# Mutating a minibinder against a bacterial guanylate cyclase domain-containing protein

Target, a guanylate cyclase domain-containing protein from bacteria: MSTLRTMTEPQELDLLVTFFDLTGFARYARKRTNREVLDALSTYYELIGDHVEPSGGAVIKFIGDAGLVVYPQEHVNQGVLALRAAKEAGDAWWARQDASSQSIYKLHFGPVCCAHVGTKSNKQFDVFGNTVNTAAMLKSHGFAMTAQVFRQLTPETRKLFKKHTPPITYIPLEEPHKD

Starting minibinder: SSLEEELKKIALKGVKEELKEDAESIVEDIVELVRWARESGMSEEELLDLLENQGELLVGEQKRIFKKSGIPEEERIKMIRELKKIIKERVLNQ

Backbone model:
């Protein structure tokens, strides 16, 4: 991912695109001061980064209780494993904060346009395209990936997931089947 | 199924051996999509949305298989058009 962040021109790349957000975060925040919310989110963001960055991914942005993460094609398999671990660690951490929040992950793989964009004084690396929109709109009750992501996985990693239809997604074996 | 066989005739044409398993997996997902669409009771408008979203994802993935197989752009366009026609006809019961 470091090469991606140093690019000088827009590029089309095949990326794993991941959105996540927390259930029930507004309820948690309502009972806390702004400083307590800041401290909790700051800790959570670092937890996410500690899983994402060593596995070859990059956090594009956080917005409150939500985040956008990408992985290059060559790291999709390790990225899926790392994101699953990040969900488990994050959910456990929130439970220790006496929060009922759980993270919802939505994963899609496909072509994106990558560039530094923003105001004239503040350009930041970002990703664009229908792949990003598809990931954002994916239905998930916990951790869901499209078939496009699943096809990038090794046979060993595929064994950790089961098909969820309709529409076709793949979810961890431990996740209950829901419509 | 006859749908699966019809789709495979197009989807596997000219595809590199190492990519054939992926192309077959994409075809299986297309067959499941069509089956679900026909059983769902969706309106025509909802079926068109399904084609523009879920259908385009699968067809787009197959387009990349053709490109990675070295198939010339003009031929890829024709093959994708054929796939889309079959899918649309079966989803809309035409």
């Amino acid at each position: 991912m470091s090469t991606l962040r140093t690019m000088t021109e827009p590029q089309e790349l095949d990326l794993l695109v991941t959105f996540f957000d927390l259930t029930g975060f507004a309820r948690y925040a309502r009972k806390r001061t702004n400083r307590e919310v800041l401290d909790a989110l700051s800790t959570y963001y670092e937890l996410i980064g500690d899983h994402v960055e060593p596995s070859g991914g990059a956090v594009i942005k956080f917005i409150g209780d939500a985040g956008l993460v990408v992985y290059p094609q060559e790291h999709v398999n390790q990225g899926v494993l790392a994101l699953r671990a990040a969900k488990e660690a994050g959910d456990a951490w929130w439970a220790r904060q006496d929060a009922s929040s759980q993270s919802i992950y939505k994963l899609h793989f496909g072509p994106v346009c990558c560039a530094h964009v923003g105001t004239k004084s503040n350009k930041q690396f970002d990703v664009f395209g229908n792949t990003v929109n598809t990931a954002a709109m994916l239905k998930s009750h916990g951790f869901a990936m499209t078939a496009q992501v699943f096809r990038q996985l090794t046979p060993e990693t595929r064994k950790l997931f089961k098909k969820h239809t309709p529409p076709i997604t793949y979810i961890p074996l431990e996740e209950p089947h829901k419509d | 199924s006859s749908l699966e066989e019809e789709l495979k005739k197009i989807a596997l044409k000219g595809v590199k051996e190492e990519l054939k398993e992926d192309a077959e997996s994409i075809v299986e997902d297309i067959v499941e999509l069509v089956r679900w669409a026909r059983e769902s009771g969706m309106s025509e408008e909802e079926l068109l949305d399904l084609l523009e979203n879920q259908g385009e994802l699968l067809v787009g993935e197959q387009k990349r298989i053709f490109k990675k197989s070295g198939i010339p752009e003009e031929e890829r366009i024709k093959m994708i058009r054929e796939l889309k026609k079959i899918i649309k006809e079966r989803v809309l019961n035409q």

All structures, and all verdicts on whether a mutation helped, hurt or left binding unchanged, came from computation rather than measurement.

## Mutant 1

D29F/E32W/W36F/Q54V was a far poorer predicted binder than its parent, the starting design. In the parent's helix 2, Asp29 and Glu32 formed salt bridges with target Arg151 and Lys163. Trp36 and, in helix 3, Gln54 rested against target Pro166 and Pro167, respectively. The mutant could not be placed reliably on the target. Replacing both acids with uncharged rings was a plausible cause, although the four mutations could not be judged separately.

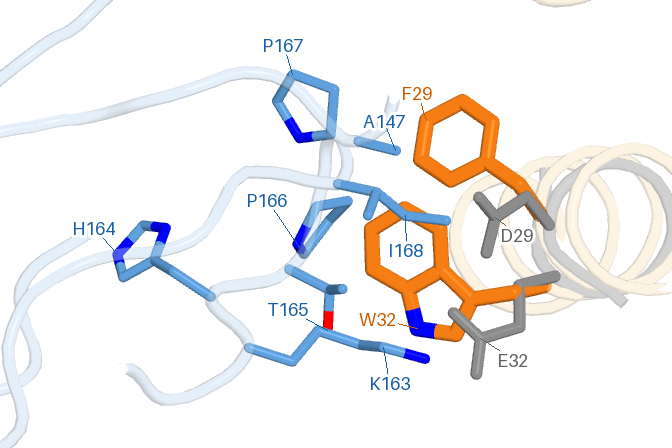
D29F and E32W overlaid on the parent's pose near target Lys163, Pro166 and Ile168, with old side chains gray, new ones orange and target residues blue. Here and below, any dashes link polar atoms that lie close in one sampled model; some don't hold up in repeat predictions, and the text doesn't count them.

## Mutant 2

L57F was predicted to weaken binding severely. Leu57, in binder helix 3, had packed against Thr134 on a target helix, whereas phenylalanine gave no dependable model of the complex. The residue remained hydrophobic, so the difficulty may have lain in fitting a broad, rigid ring into this space.

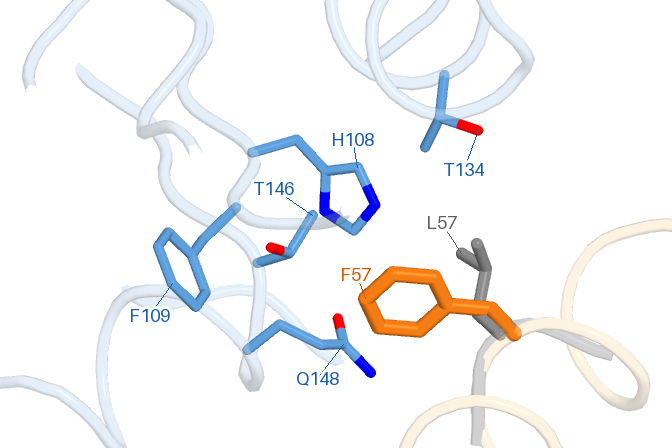
L57F overlaid on the parent's pose, with target His108, Thr134 and Gln148.

## Mutant 3

L57R was superior by the score and became the parent. Where leucine had touched target Thr134, arginine lay against target Gln148, and binder Asp22 gained a salt bridge to target Arg158 elsewhere. Arginine combines a long, flexible stem with a charged tip, which probably suited these polar surroundings better than leucine or phenylalanine did.

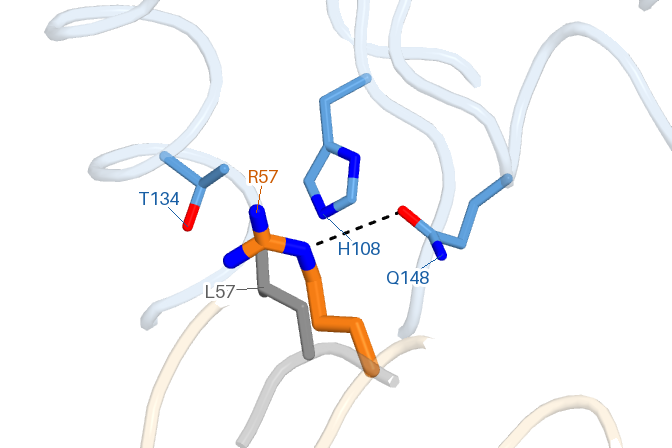
L57R with target His108, Thr134 and Gln148.

## Mutant 4

L51K/G60F/R64L/K84Q was a better predicted binder, and all four mutations were carried forward. None of the old residues had made steady contact with the target, nor did the new Lys51 or Gln84. In helix 3, however, Phe60 spread over target strand residues Asp14, Phe109, Gly110 and Pro111, while Leu64 grazed target Asp14, Gln73, Phe109 and Gln152. Binder Arg57 also reached target His108, and binder Asp29 lost a hydrogen bond to target Tyr170. The added nonpolar packing may have helped, but this mutant could not show which mutation mattered.

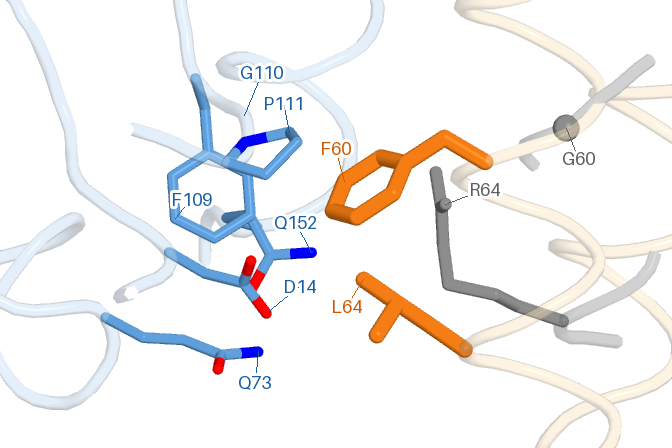
G60F and R64L with target Asp14, Gln73, Phe109, Gly110, Pro111 and Gln152.

## Mutant 5

With D29W, the design became far inferior by the score. The parent's Asp29 paired with both Arg151 and Lys163 of the target and packed against its Ile168. Tryptophan could form neither salt bridge, and no trustworthy pose emerged. This single mutation suggested that a small acid suited the site much better than a large nonpolar ring.

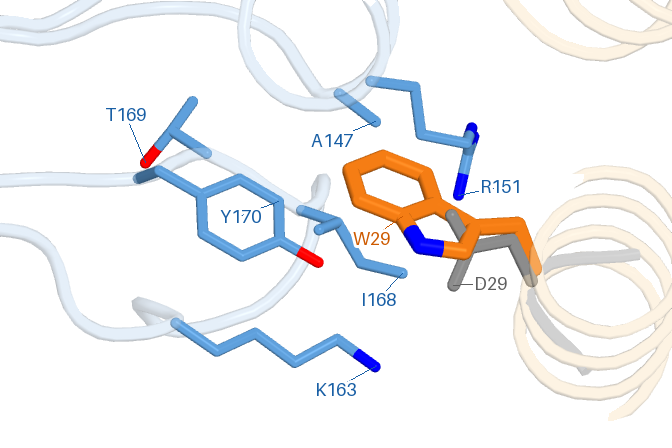
D29W overlaid on the parent's pose, with target Arg151, Lys163 and Ile168.

## Mutant 6

S25E/D29Y/R57L/F60V was predicted to weaken binding greatly. The mutations replaced Ser25, a hydrogen-bond partner of target Arg151, and again removed the charge at binder position 29. They also shortened Arg57, which lay against target His108, Thr134 and Gln148, and Phe60, which covered the strand surface around target Phe109. The mutant's position on the target was uncertain, and any of these changes could have contributed.

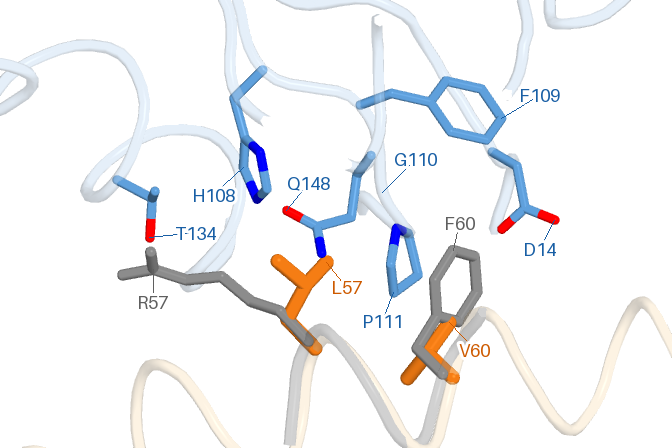
R57L and F60V overlaid on the parent's pose, with target His108, Phe109, Pro111, Thr134 and Gln148.

## Mutant 7

D22E/I26V/L58R/K68F gave a much poorer predicted binder. In the parent, Asp22 formed a salt bridge with target Arg158 and Ile26 packed against target Arg151. Leu58 only brushed target Gln148 and Arg151, as Lys68 did target Gln73 and Gln152. No reliable complex was obtained. The first two mutations were conservative, whereas Arg58 may have brought an unfavorable positive charge close to target Arg151, a possibility not tested alone.

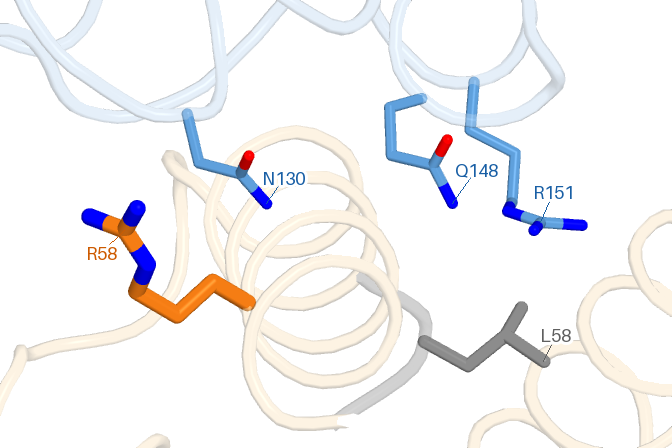
L58R overlaid on the parent's pose, with target Asn130, Gln148 and Arg151.

## Mutant 8

D22E/Q54Y/F60Y/E61D was greatly inferior by the score. The parent's Glu61, in helix 3, hydrogen-bonded to target Gln148 and formed a salt bridge with target Arg151. Aspartate kept the charge but, being one carbon shorter, may not have reached both. The other mutations altered the residues facing target Arg158, Pro167 and Phe109, and without a dependable pose the cause remained open.

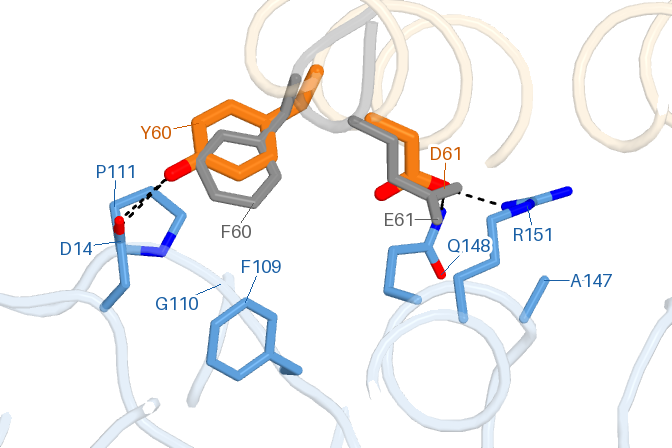
E61D and F60Y with target Asp14, Phe109, Pro111, Gln148 and Arg151.

## Mutant 9

The reversion R57L was predicted to weaken binding sharply. Arginine had packed against target His108, Thr134 and Gln148, but leucine retained only His108. The losses extended further: binder Trp36 left target Pro167, and binder Phe60 left target Asp14 and Phe109. In agreement with Mutant 3, arginine was preferred, perhaps because its reach helped seat the whole binder.

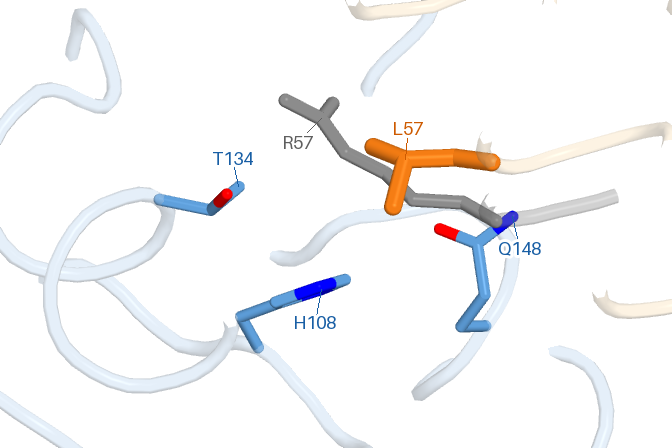
R57L with target His108, Thr134 and Gln148.

## Mutant 10

L64Y produced a far poorer predicted binder. Leu64 had only skimmed target Asp14, Gln73, Phe109 and Gln152, whereas tyrosine packed against the loop residue Gln73. The contacts did not explain so large a decline, though the ring may have been too bulky for this edge of the interface.

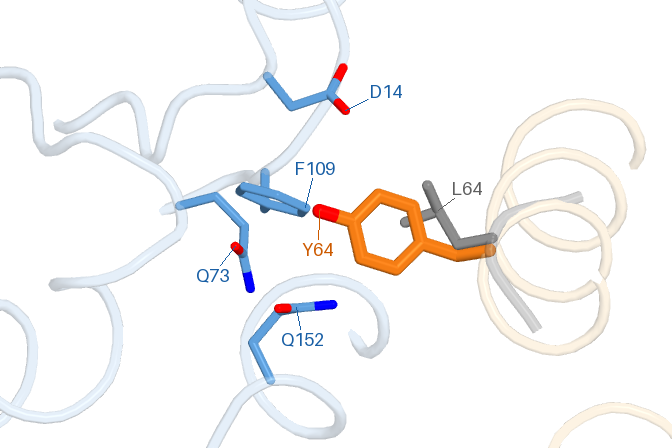
L64Y with target Asp14, Gln73, Phe109 and Gln152.

## Mutant 11

L64Q was inferior by the score. Glutamine kept none of leucine's light contacts. Binder Glu32 lost its salt bridge to target Lys163, Arg57 left target His108, and Phe60 left target Asp14. New hydrogen bonds, from binder Asp29 to target Tyr170 and from binder Gln54 to the backbone of target Ile168, evidently did not compensate. Taken with the tyrosine result, this suggested that position 64 suited a nonpolar side chain of moderate size.

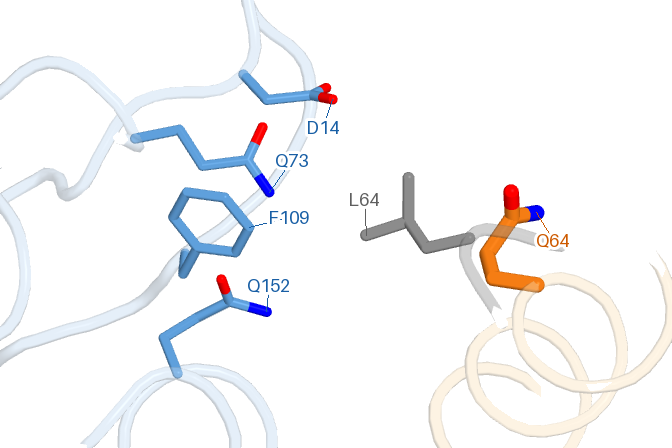
L64Q with target Asp14, Gln73, Phe109 and Gln152.

## Mutant 12

L33E was predicted to strengthen binding greatly, and this mutant became the parent. Leu33, in helix 2, had made no steady contact with the target. Glutamate packed against target Pro167 and Ile168 and hydrogen-bonded to the Ile168 backbone. Binder Asp22 also gained packing against target Arg151, as did binder Glu32 against target Pro166. Loops often leave backbone NH groups without a partner, and a carboxylate can accept a hydrogen bond that leucine cannot. This probably helped anchor helix 2 to the loop.

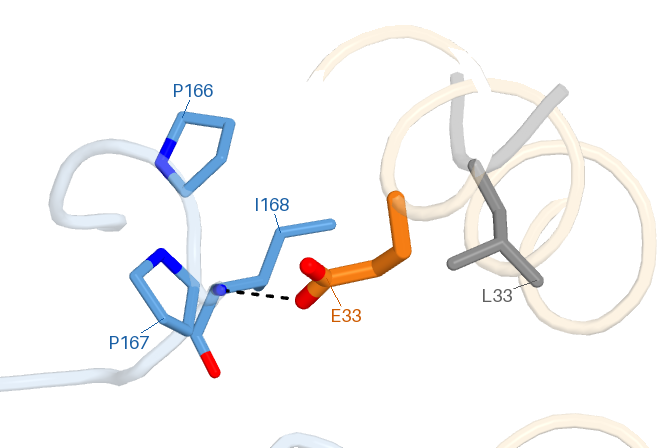
L33E with target Pro166, Pro167 and Ile168.

## Mutant 13

I26T/E32D/E33Y/F60Y was far inferior by the score. Tyrosine replaced the glutamate bonded to the backbone of target Ile168, and aspartate shortened the acid paired with target Lys163. The other two mutations added hydroxyl groups to the residues packing against target Arg151 and Phe109. The complex could not be modelled with confidence. Given the previous result, losing Glu33 was a likely contributor, though it was not isolated here.

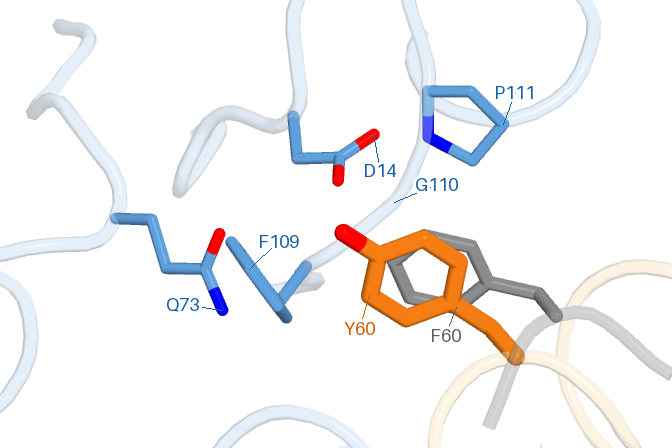
F60Y overlaid on the parent's pose, with target Asp14, Phe109, Gly110 and Pro111.

## Mutant 14

E61R made the design a much poorer predicted binder. Glu61 had packed against target Gln148 and Arg151, forming a hydrogen bond with the first and a salt bridge with the second. Arginine left no credible pose, presumably because attraction to Arg151 had turned into repulsion. The residue favored at binder position 57 was thus unsuitable just one helical turn away.

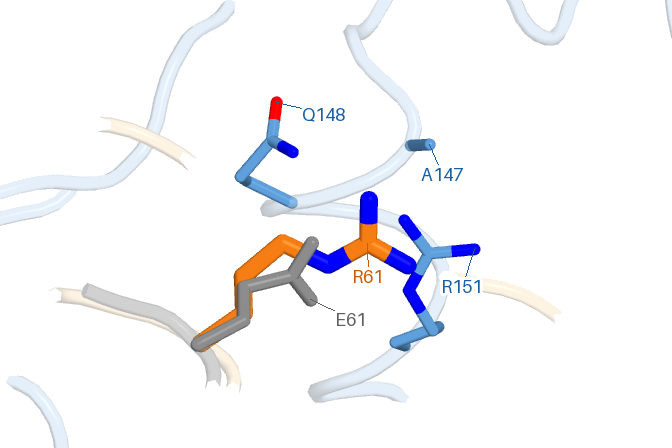
E61R overlaid on the parent's pose, with target Ala147, Gln148 and Arg151.

## Mutant 15

F60S left predicted binding essentially unchanged, and the parent was retained. Phenylalanine had covered target Asp14, Phe109, Gly110 and Pro111, whereas serine touched only Pro111. Binder Leu64 now packed against target Phe109, perhaps making up part of the loss. Despite its broad contact, the ring was dispensable in this background, a reason not to credit it alone for the gain in Mutant 4.

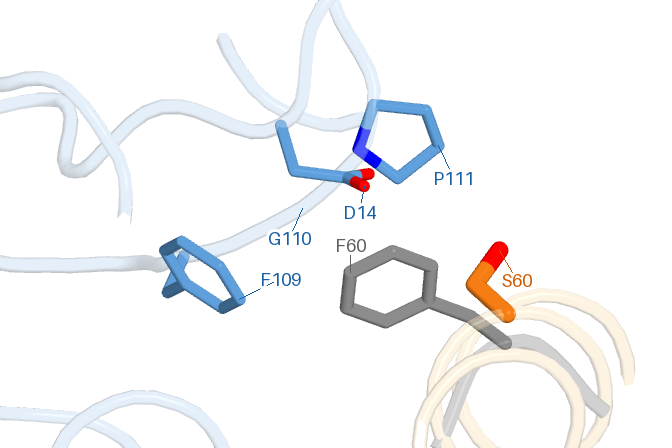
F60S with target Asp14, Phe109, Gly110 and Pro111.

## Mutant 16

D29R/E32K/E56P/F60V was predicted to weaken binding drastically. Two acids became bases opposite their former partners, target Arg151 and Lys163. Proline replaced Glu56, which had hydrogen-bonded to target Asn130, and valine replaced the ring lying on target Phe109. No convincing pose was found. Charge repulsion and distortion of helix 3 by proline were both plausible causes, while loss of the ring was less suspect, since serine had been tolerated there.

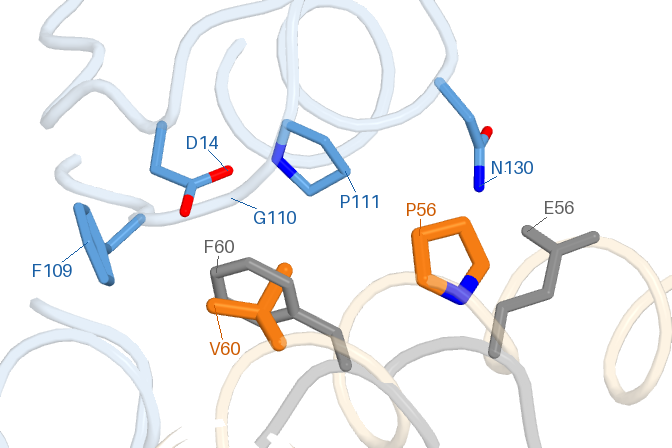
F60V and E56P overlaid on the parent's pose, with target Phe109, Pro111 and Asn130.

## Mutant 17

E32G was a poorer predicted binder. Glu32 had formed a salt bridge with target Lys163 and packed against target Pro166 and Ile168. Glycine kept none of these contacts, and a new hydrogen bond between binder Lys68 and target Gln152 did not offset the loss. Because glycine also tends to destabilize helices, the decline could not be attributed to charge alone.

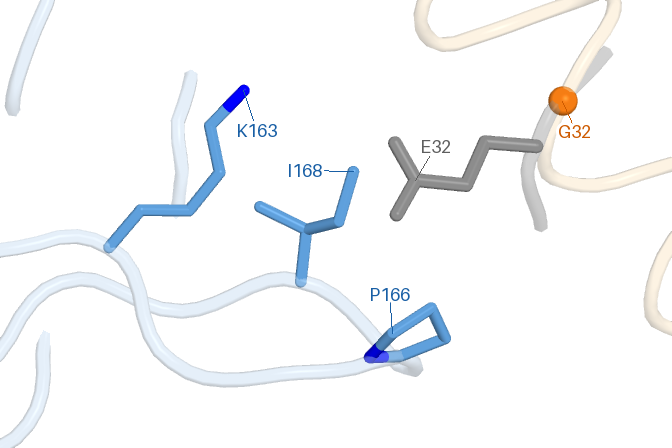
E32G with target Lys163, Pro166 and Ile168.

## Mutant 18

D22I/I26D/E56N/R57H proved far inferior by the score. In helix 2, the mutations removed Asp22's salt bridge to target Arg158 and put a charge in place of Ile26, which had packed against target Arg151. In helix 3, they shortened Glu56 and Arg57, the hydrogen-bond partners of target Asn130 and Gln148. The mutant had no well-defined placement, and the individual effects could not be separated.

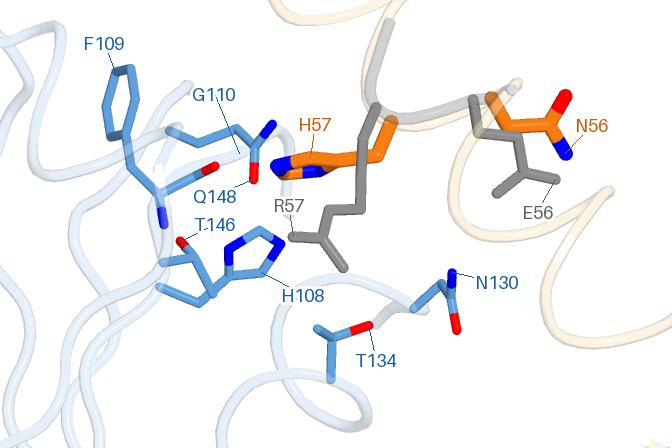
R57H and E56N overlaid on the parent's pose, with target His108, Asn130, Thr134 and Gln148.

## What the target wants from a binder

The best design was Mutant 12, which carried L33E/L51K/L57R/G60F/R64L/K84Q. It was a far better predicted binder than the starting design, and its interface was modelled with confidence.

Final sequence: SSLEEELKKIALKGVKEELKEDAESIVEDIVEEVRWARESGMSEEELLDLKENQGERLVFEQKLIFKKSGIPEEERIKMIRELQKIIKERVLNQ

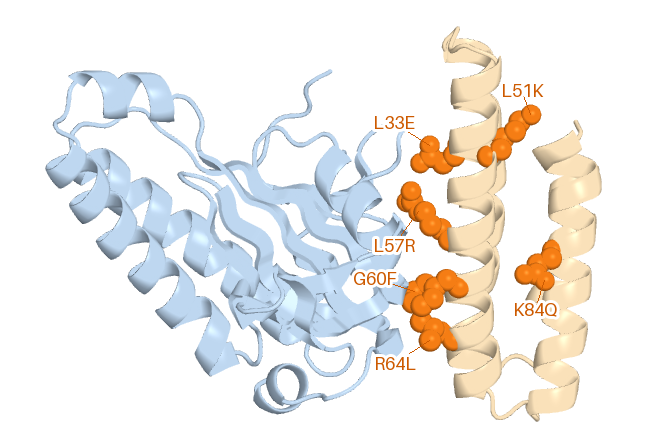
The whole final complex, with the target pale blue, the binder pale orange and side chains that differ from the start as orange spheres.

The predictions favored an acidic binder face opposite the target's basic residues. Binder Asp29 and Glu61 paired with target Arg151, and Glu32 with target Lys163; each was supported by a single mutation that weakened predicted binding. Glutamate at binder position 33, bonded to the target's loop backbone at Ile168, gave the largest predicted gain. In helix 3, the predictions favored long, flexible arginine at position 57, against target His108 and Gln148, and medium-sized, nonpolar leucine at position 64. Position 60 accepted either phenylalanine or serine.

Other contacts were present but never tested singly. Binder Asp22 paired with target Arg158, Ser25 and Ile26 met target Arg151, Trp36 lay on target Pro166 and Pro167, and Asn53 and Glu56 hydrogen-bonded to target Thr134 and Asn130, respectively.

The predictions argued against replacing the binder's acids with a bulky ring at position 29, glycine at 32 or a positive charge at 61. They likewise disfavored leucine or phenylalanine at 57, and tyrosine or glutamine at 64.